Student: The target is a viral PD-(D/E)XK endonuclease-like domain-containing protein.

Target sequence: MGLMSDPAIEAVERSLPYEYEADEVMADVAVRVAREVLKPIRELHQPGYGYKLPRTESSRPESFCKHCEVKWPCATAKLIYSAEELER

Starting minibinder: NDYKERIKKKINDVMDERGVSKDEKKIYLKAVDKAIDIAIELLKEHLKDEGDDDDDDDDDEIEKELDRRVDWMADWILNIILELIN

Predicted complex (target, then binder):
Amino acid sequence: MGLMSDPAIEAVERSLPYEYEADEVMADVAVRVAREVLKPIRELHQPGYGYKLPRTESSRPESFCKHCEVKWPCATAKLIYSAEELER
Amino acid sequence: NDYKERIKKKINDVMDERGVSKDEKKIYLKAVDKAIDIAIELLKEHLKDEGDDDDDDDDDEIEKELDRRVDWMADWILNIILELIN
């Protein structure tokens, strides 16, 4: 029911040409390839905590992407992390 | 054989256009290189497992099919990377 929240599978689904949709071997290779591509990208795009500048007395720490320096999750993170991972 | 370099050049050009850092570019390019190597290894096993090897001349046909599938996979990897670079 809600068990397929795998970013590698989602990337395959977005990009796999329909000619290979029924080819179990090509689909398996695609998923494994996508995982290897996503792995180092996930290491770059991780949440961090900090203050938005300029800091004021009312400023509170917020979650941001350590690499992009934008509010977490960044656009890339939305593509490489599962919905469960992004809930935090 | 030259599909890795084609893909890496294309990705590098897009990364330069978007201002991707030198360190991030290196990581993406390494990922592409590893992903293509994995695809080649897995596709070789698949093509050999199809079990139609009456003689040794089939090696040329297997290599040609392998090249075709790897080239397609390389385009596919490019599409994934381009989405991620945003």

Tutor: All structures and binding changes here are computed predictions, not lab measurements.

Student: Ile27Ala with Ile38Leu in the binder: keep or toss?

Tutor: Keep; predicted binding improves, making this the running best. On the binder's second helix, Ala27 retains target Pro40 but loses Leu44, while Leu38 reaches target Arg32 as well as Glu36. Binder Lys30 gains target Pro40, and binder Ala31 and Ile77 gain target Val37. Neither swap can be credited alone.

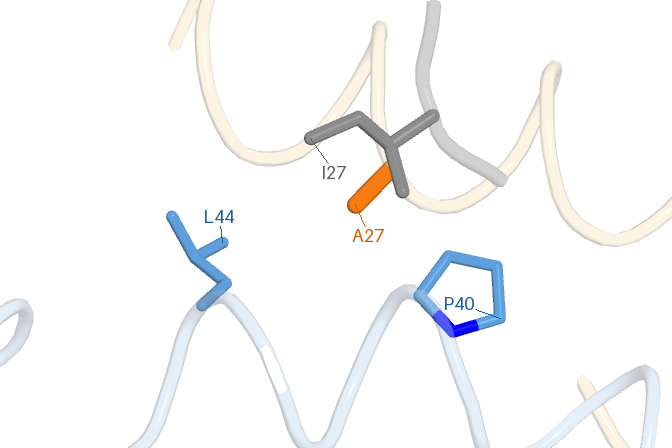
Ile27Ala beside target Pro40 and Leu44, with the old side chain gray, the new one orange and target residues blue. Dashes in these pictures mark polar contacts in a single prediction; only those that persist from model to model count as bonds in the text.

Student: Hypothetically, would Leu38Phe make binding worse or better?

Tutor: Neither, by prediction, so leucine stays. The ring adds target Val33 to Arg32 and Glu36, but binder Ala27 loses target Pro40, perhaps offsetting that.

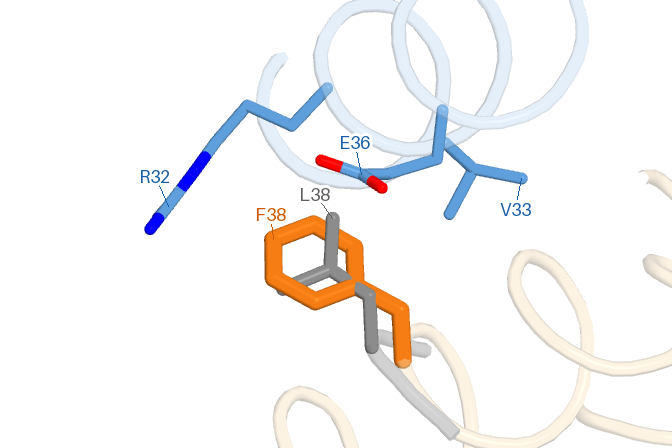
Leu38Phe with target Arg32, Val33 and Glu36.

Student: Would Ala35Gln be a gain or a loss?

Tutor: A predicted loss. This second-helix alanine only grazes target Val33, Glu36 and Val37. Glutamine lies against target Arg32 and Glu36, and the binder shifts, its Ala27 and Lys30 leaving target Pro40 and its Ala31 leaving target Val37. There may be too little room for a long side chain.

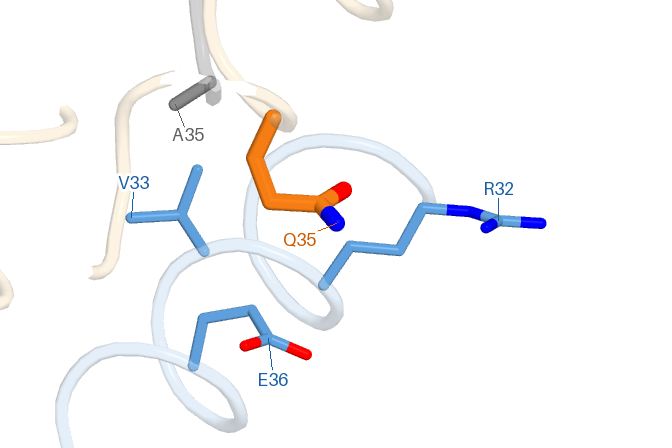
Ala35Gln with target Arg32, Val33 and Glu36, the old binder overlaid on the new pose.

Student: What is the expected affinity change for Trp76Leu?

Tutor: A large predicted increase, giving a new running best. On the third helix, leucine keeps target Val12, Ser15 and Ala30 and adds Pro17, giving up Val33, Ala34 and a hydrogen bond to Ser15. Binder Asn79 now hydrogen-bonds to that serine's backbone, while binder Trp72 and Asp75 reach target Tyr18 and Pro17, respectively. The smaller hydrophobic side chain probably lets its neighbours settle closer.

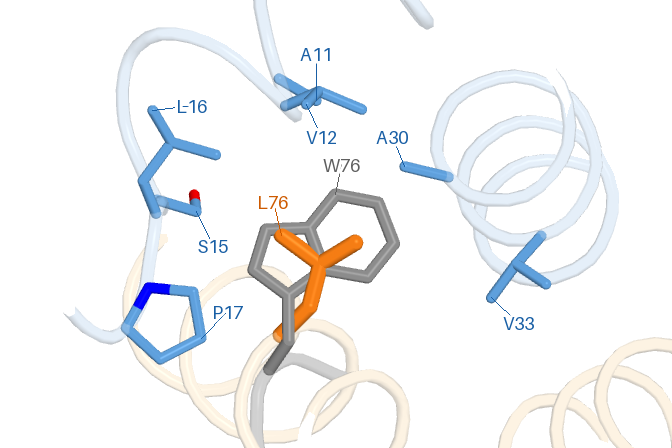
Trp76Leu with target Val12, Ser15, Pro17, Ala30 and Val33.

Student: Glu24Asn with Ile80Asp: keep or toss?

Tutor: Toss; predicted binding worsens sharply. Binder Glu24 had touched target Leu44 and hydrogen-bonded to His67, and binder Ile80 had rested on target Ala11 and Ala34. The variant cannot be placed reliably, so its contacts are unknown. Burying a charge against alanines is plausibly costly, but either swap could be responsible.

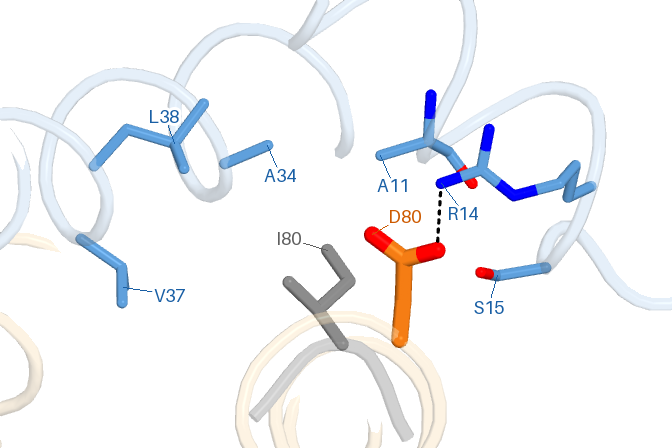
Ile80Asp with target residues including Ala11 and Ala34.

Student: Would Lys34Tyr make binding worse or better?

Tutor: Neither, as modelled, so lysine stays. Tyrosine leans from the second helix onto target Glu36, which lysine only brushes in the running best, but the added contact brings no evident benefit.

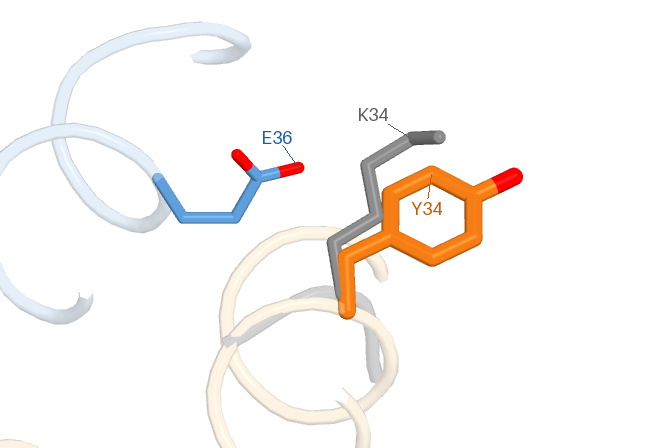
Lys34Tyr beside target Glu36.

Student: Is Arg18Lys with Trp72Phe a gain or a loss?

Tutor: Neither is predicted, and the running best stands. Position 18, on the binder's first helix, makes no lasting target contact either way. On the third, Phe72 loses target Leu16 but keeps Pro17, Tyr18, Tyr20 and Met26, so a smaller aromatic ring seems sufficient.

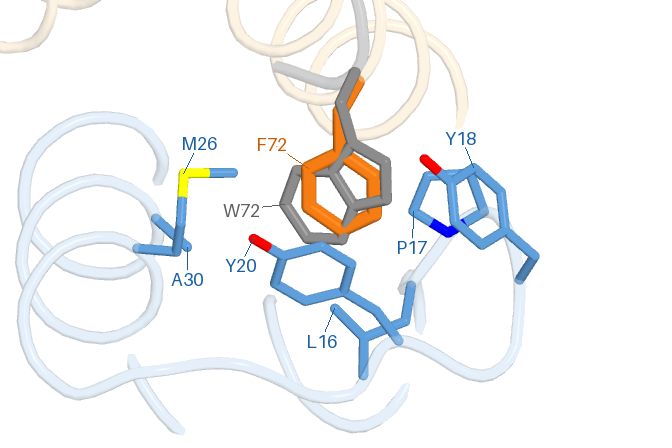
Trp72Phe with target Leu16, Pro17, Tyr18, Tyr20 and Met26.

Student: What affinity change is expected for Ala31Ser?

Tutor: None to speak of, so alanine stays. Serine preserves this second-helix contact with target Val37 and Pro40 and adds a hydrogen bond to the valine's backbone. That bond may only repay the cost of taking the hydroxyl out of water.

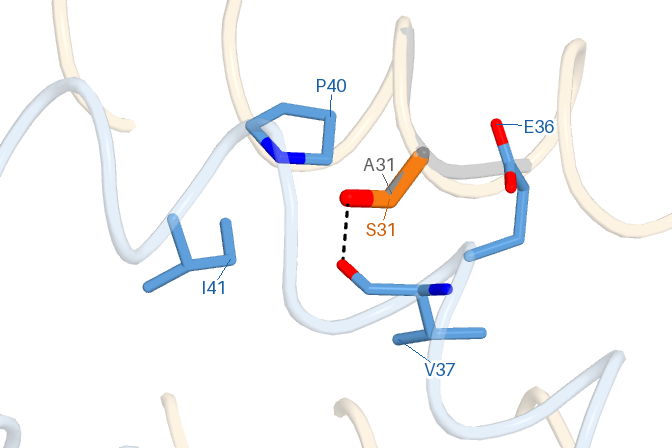
Ala31Ser with target Glu36, Val37, Pro40 and Ile41.

Student: Ser21Asn with Ala35Val: keep or toss?

Tutor: Toss; modelled binding worsens. Binder loop position 21 loses its faint contact with target His67. Val35 presses on target Glu36 and Val37, while binder Glu24, Ala31 and Leu38 lose target Leu44, Val37 and Arg32, respectively. Crowding at 35 would fit the glutamine result, though this step doesn't isolate it.

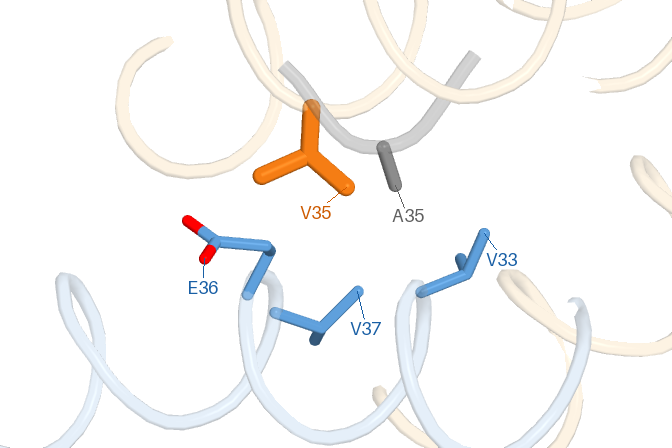
Ala35Val with target Val33, Glu36 and Val37.

Student: Would Leu76Phe with Leu84Asn bind worse or better?

Tutor: Much worse, by prediction. Phe76 trades target Pro17 for Ala11, Val33 and Ala34, resembling the earlier tryptophan, and the neighbouring contacts that arrived with leucine disappear. Near the binder's end, Asn84 leaves target Leu79 and Ile80 for Ile41 and Thr76, with a backbone hydrogen bond to the latter. Both bulk at 76 and lost hydrophobic packing at 84 could hurt.

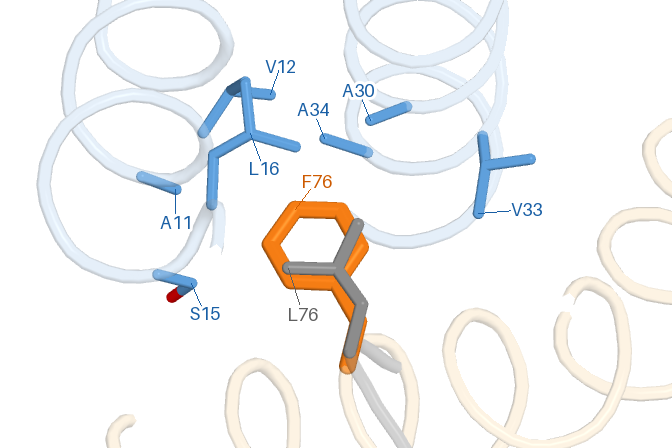
Leu76Phe with target Ala11, Val12, Ser15, Ala30, Val33 and Ala34.

Student: Would Leu76Met with Glu83Met be a gain or a loss?

Tutor: Neither one, as computed, so both are dropped. Flexible Met76 keeps leucine's partners and adds target Val33. On the same helix, Met83 still touches target Arg14 but cannot form glutamate's salt bridge, and binder Trp72 loses target Met26. The bridge may be dispensable, or the effects may cancel.

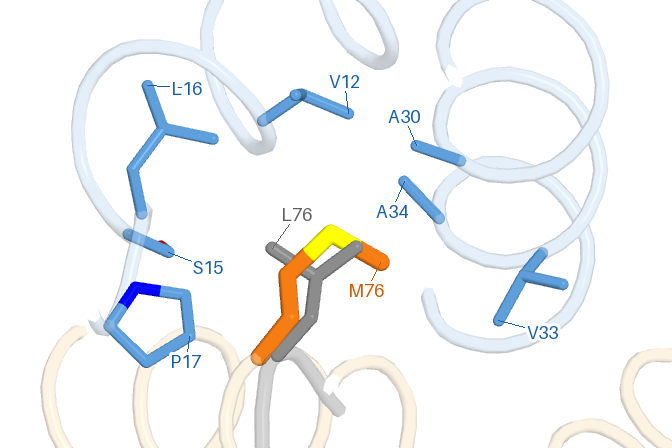
Leu76Met with target Val12, Ser15, Pro17, Ala30 and Val33.

Student: What is the expected affinity change for His46Met?

Tutor: Essentially none, so histidine stays. From the second helix, methionine reaches target Met26 in addition to Val25. Binder Trp72 loses that same Met26, so one contact may simply replace another.

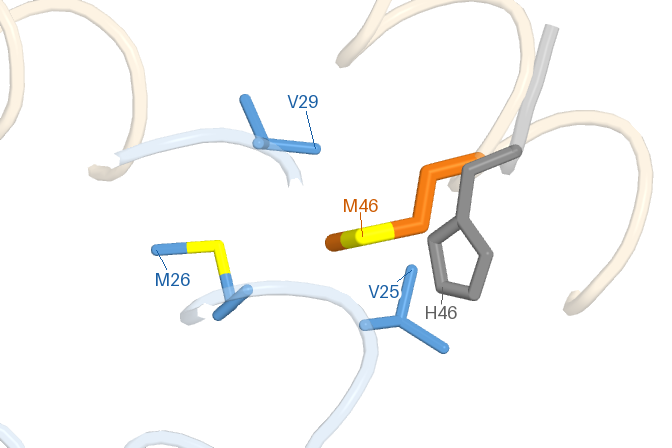
His46Met with target Val25, Met26 and Val29.

Student: Glu83Ala with Leu84Tyr: keep or toss?

Tutor: Toss; predicted binding weakens. Ala83 gives up both packing and the salt bridge with target Arg14. Tyr84 keeps target Leu79 and Ile80 and adds Ala11, Leu38 and Ile41. Touching more residues is evidently not enough: the ring may fit poorly, or losing the arginine contact may outweigh it.

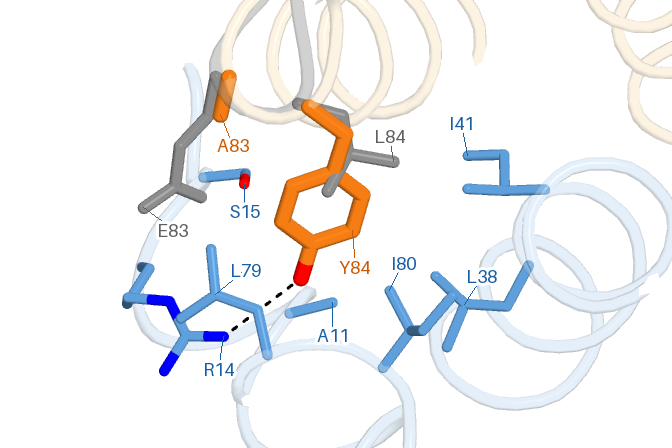
Leu84Tyr and Glu83Ala with target Ala11, Arg14, Leu38, Ile41, Leu79 and Ile80.

Student: Would Ala35Gly with Glu83Asn make binding worse or better?

Tutor: Better, by prediction, and both join the running best. Asn83 replaces the salt bridge with hydrogen bonds to target Ser15 and the backbone of Arg14. Gly35 only skims target Val33 and Val37, while binder Leu38 gains that Val33. Glycine may allow a closer approach, and asparagine's amide may suit those polar partners, but their contributions can't be separated.

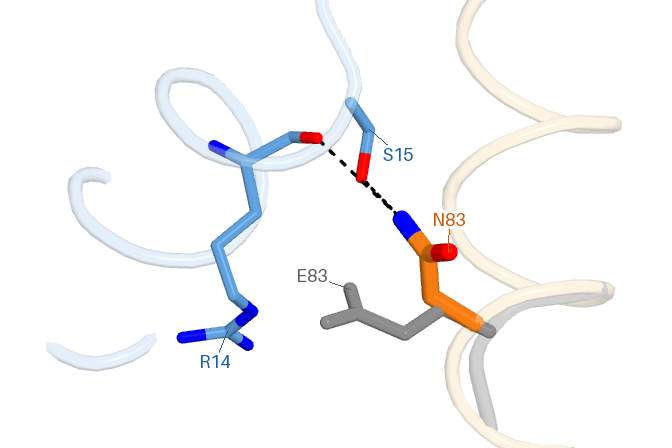
Glu83Asn with target Arg14 and Ser15.

Student: Is Ala31Phe with Trp72Tyr a gain or a loss?

Tutor: A large predicted loss. Phe31 keeps target Pro40 but trades Val37 for Ile41, and binder Lys30 and Lys34 come off target Pro40 and Glu36. Tyr72 loses target Leu16. Phenylalanine at 72 lost that contact harmlessly, so bulk at 31 is the likelier cause, though tyrosine's hydroxyl could contribute.

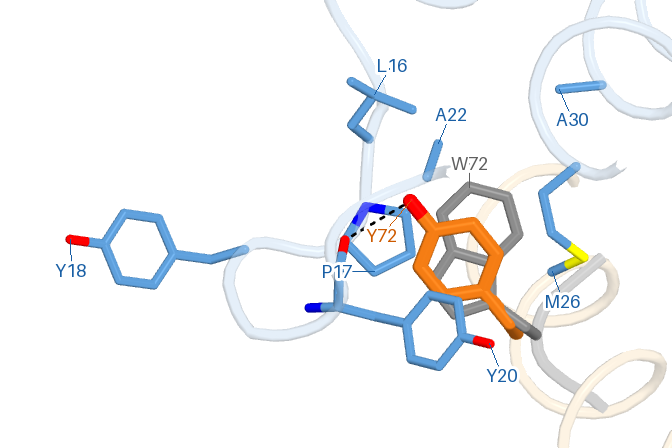
Trp72Tyr with target Leu16, Pro17, Tyr20 and Met26.

Student: What affinity change is expected for Leu76Ile with Asn79Trp?

Tutor: A predicted decrease. Ile76 touches target Leu16 instead of Val12, Ser15, Pro17 and Ala30. Trp79 still meets target Ser15 but loses the backbone hydrogen bond. Binder Asn83 also loses its bond to that serine, although binder Ile80 gains one, and binder Trp72 and Asp75 leave target Pro17. Isoleucine's branching near the backbone or tryptophan's size may disturb the fit.

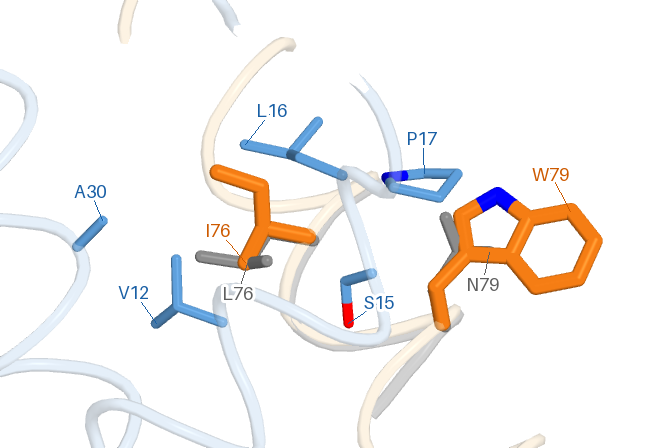
Leu76Ile and Asn79Trp with target Val12, Ser15, Leu16, Pro17 and Ala30.

Student: Glu24Arg with Leu38Met: keep or toss?

Tutor: Toss; computed binding worsens. Arg24 stays on target Leu44 but hydrogen-bonds to Thr76 instead of His67. Met38 keeps leucine's partners. Binder Ala31 gains target Ile41, while binder Ile81 loses target Val37. The charge reversal is a reasonable suspect, but the contacts don't settle it.

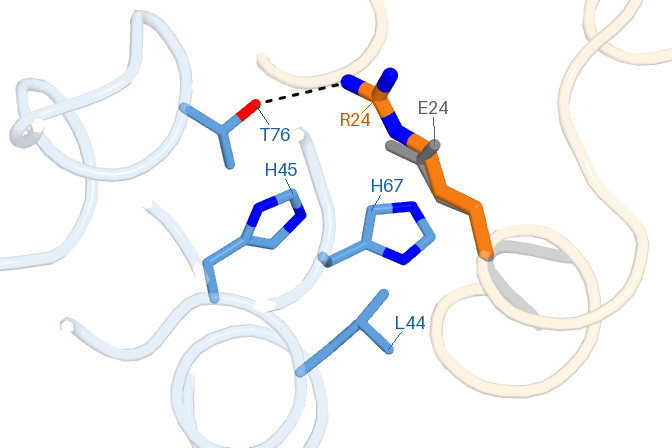
Glu24Arg with target Leu44, His45, His67 and Thr76.

Student: Which design is best overall?

Tutor: The one carrying Ile27Ala, Ala35Gly, Ile38Leu, Trp76Leu and Glu83Asn. Its predicted binding is far better than the starting design's, and its interface is confidently modelled.

Final sequence: NDYKERIKKKINDVMDERGVSKDEKKAYLKAVDKGIDLAIELLKEHLKDEGDDDDDDDDDEIEKELDRRVDWMADLILNIILNLIN

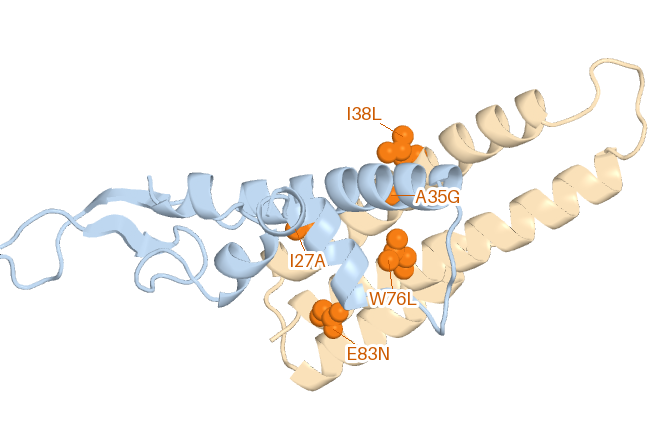
The final complex, target pale blue and binder pale orange, with side chains that differ from the start as orange spheres.

Student: What does this target want from a binder?

Tutor: The predictions favor two helices covering a largely hydrophobic stretch that includes target Met26, Val29, Val33, Val37 and Pro40.

On the binder's third helix, the clearest preference is leucine over tryptophan at 76, facing target Val12, Ser15, Pro17 and Ala30. Methionine seems tolerated there, and position 72 accepts tryptophan or phenylalanine. Paired swaps suggest keeping binder Ile80 and Leu84 for hydrophobic packing, with asparagines at 79 and 83 hydrogen-bonding around target Ser15.

On the binder's second helix, the predictions favor small residues at 27, 31 and 35, leucine or phenylalanine at 38, and Glu24 reaching target His67.

They disfavor glutamine at binder position 35 and, less certainly because the swaps come in pairs, valine at 35, large rings at 31, 79 or 84, phenylalanine or isoleucine at 76, aspartate at 80 and asparagine at 84.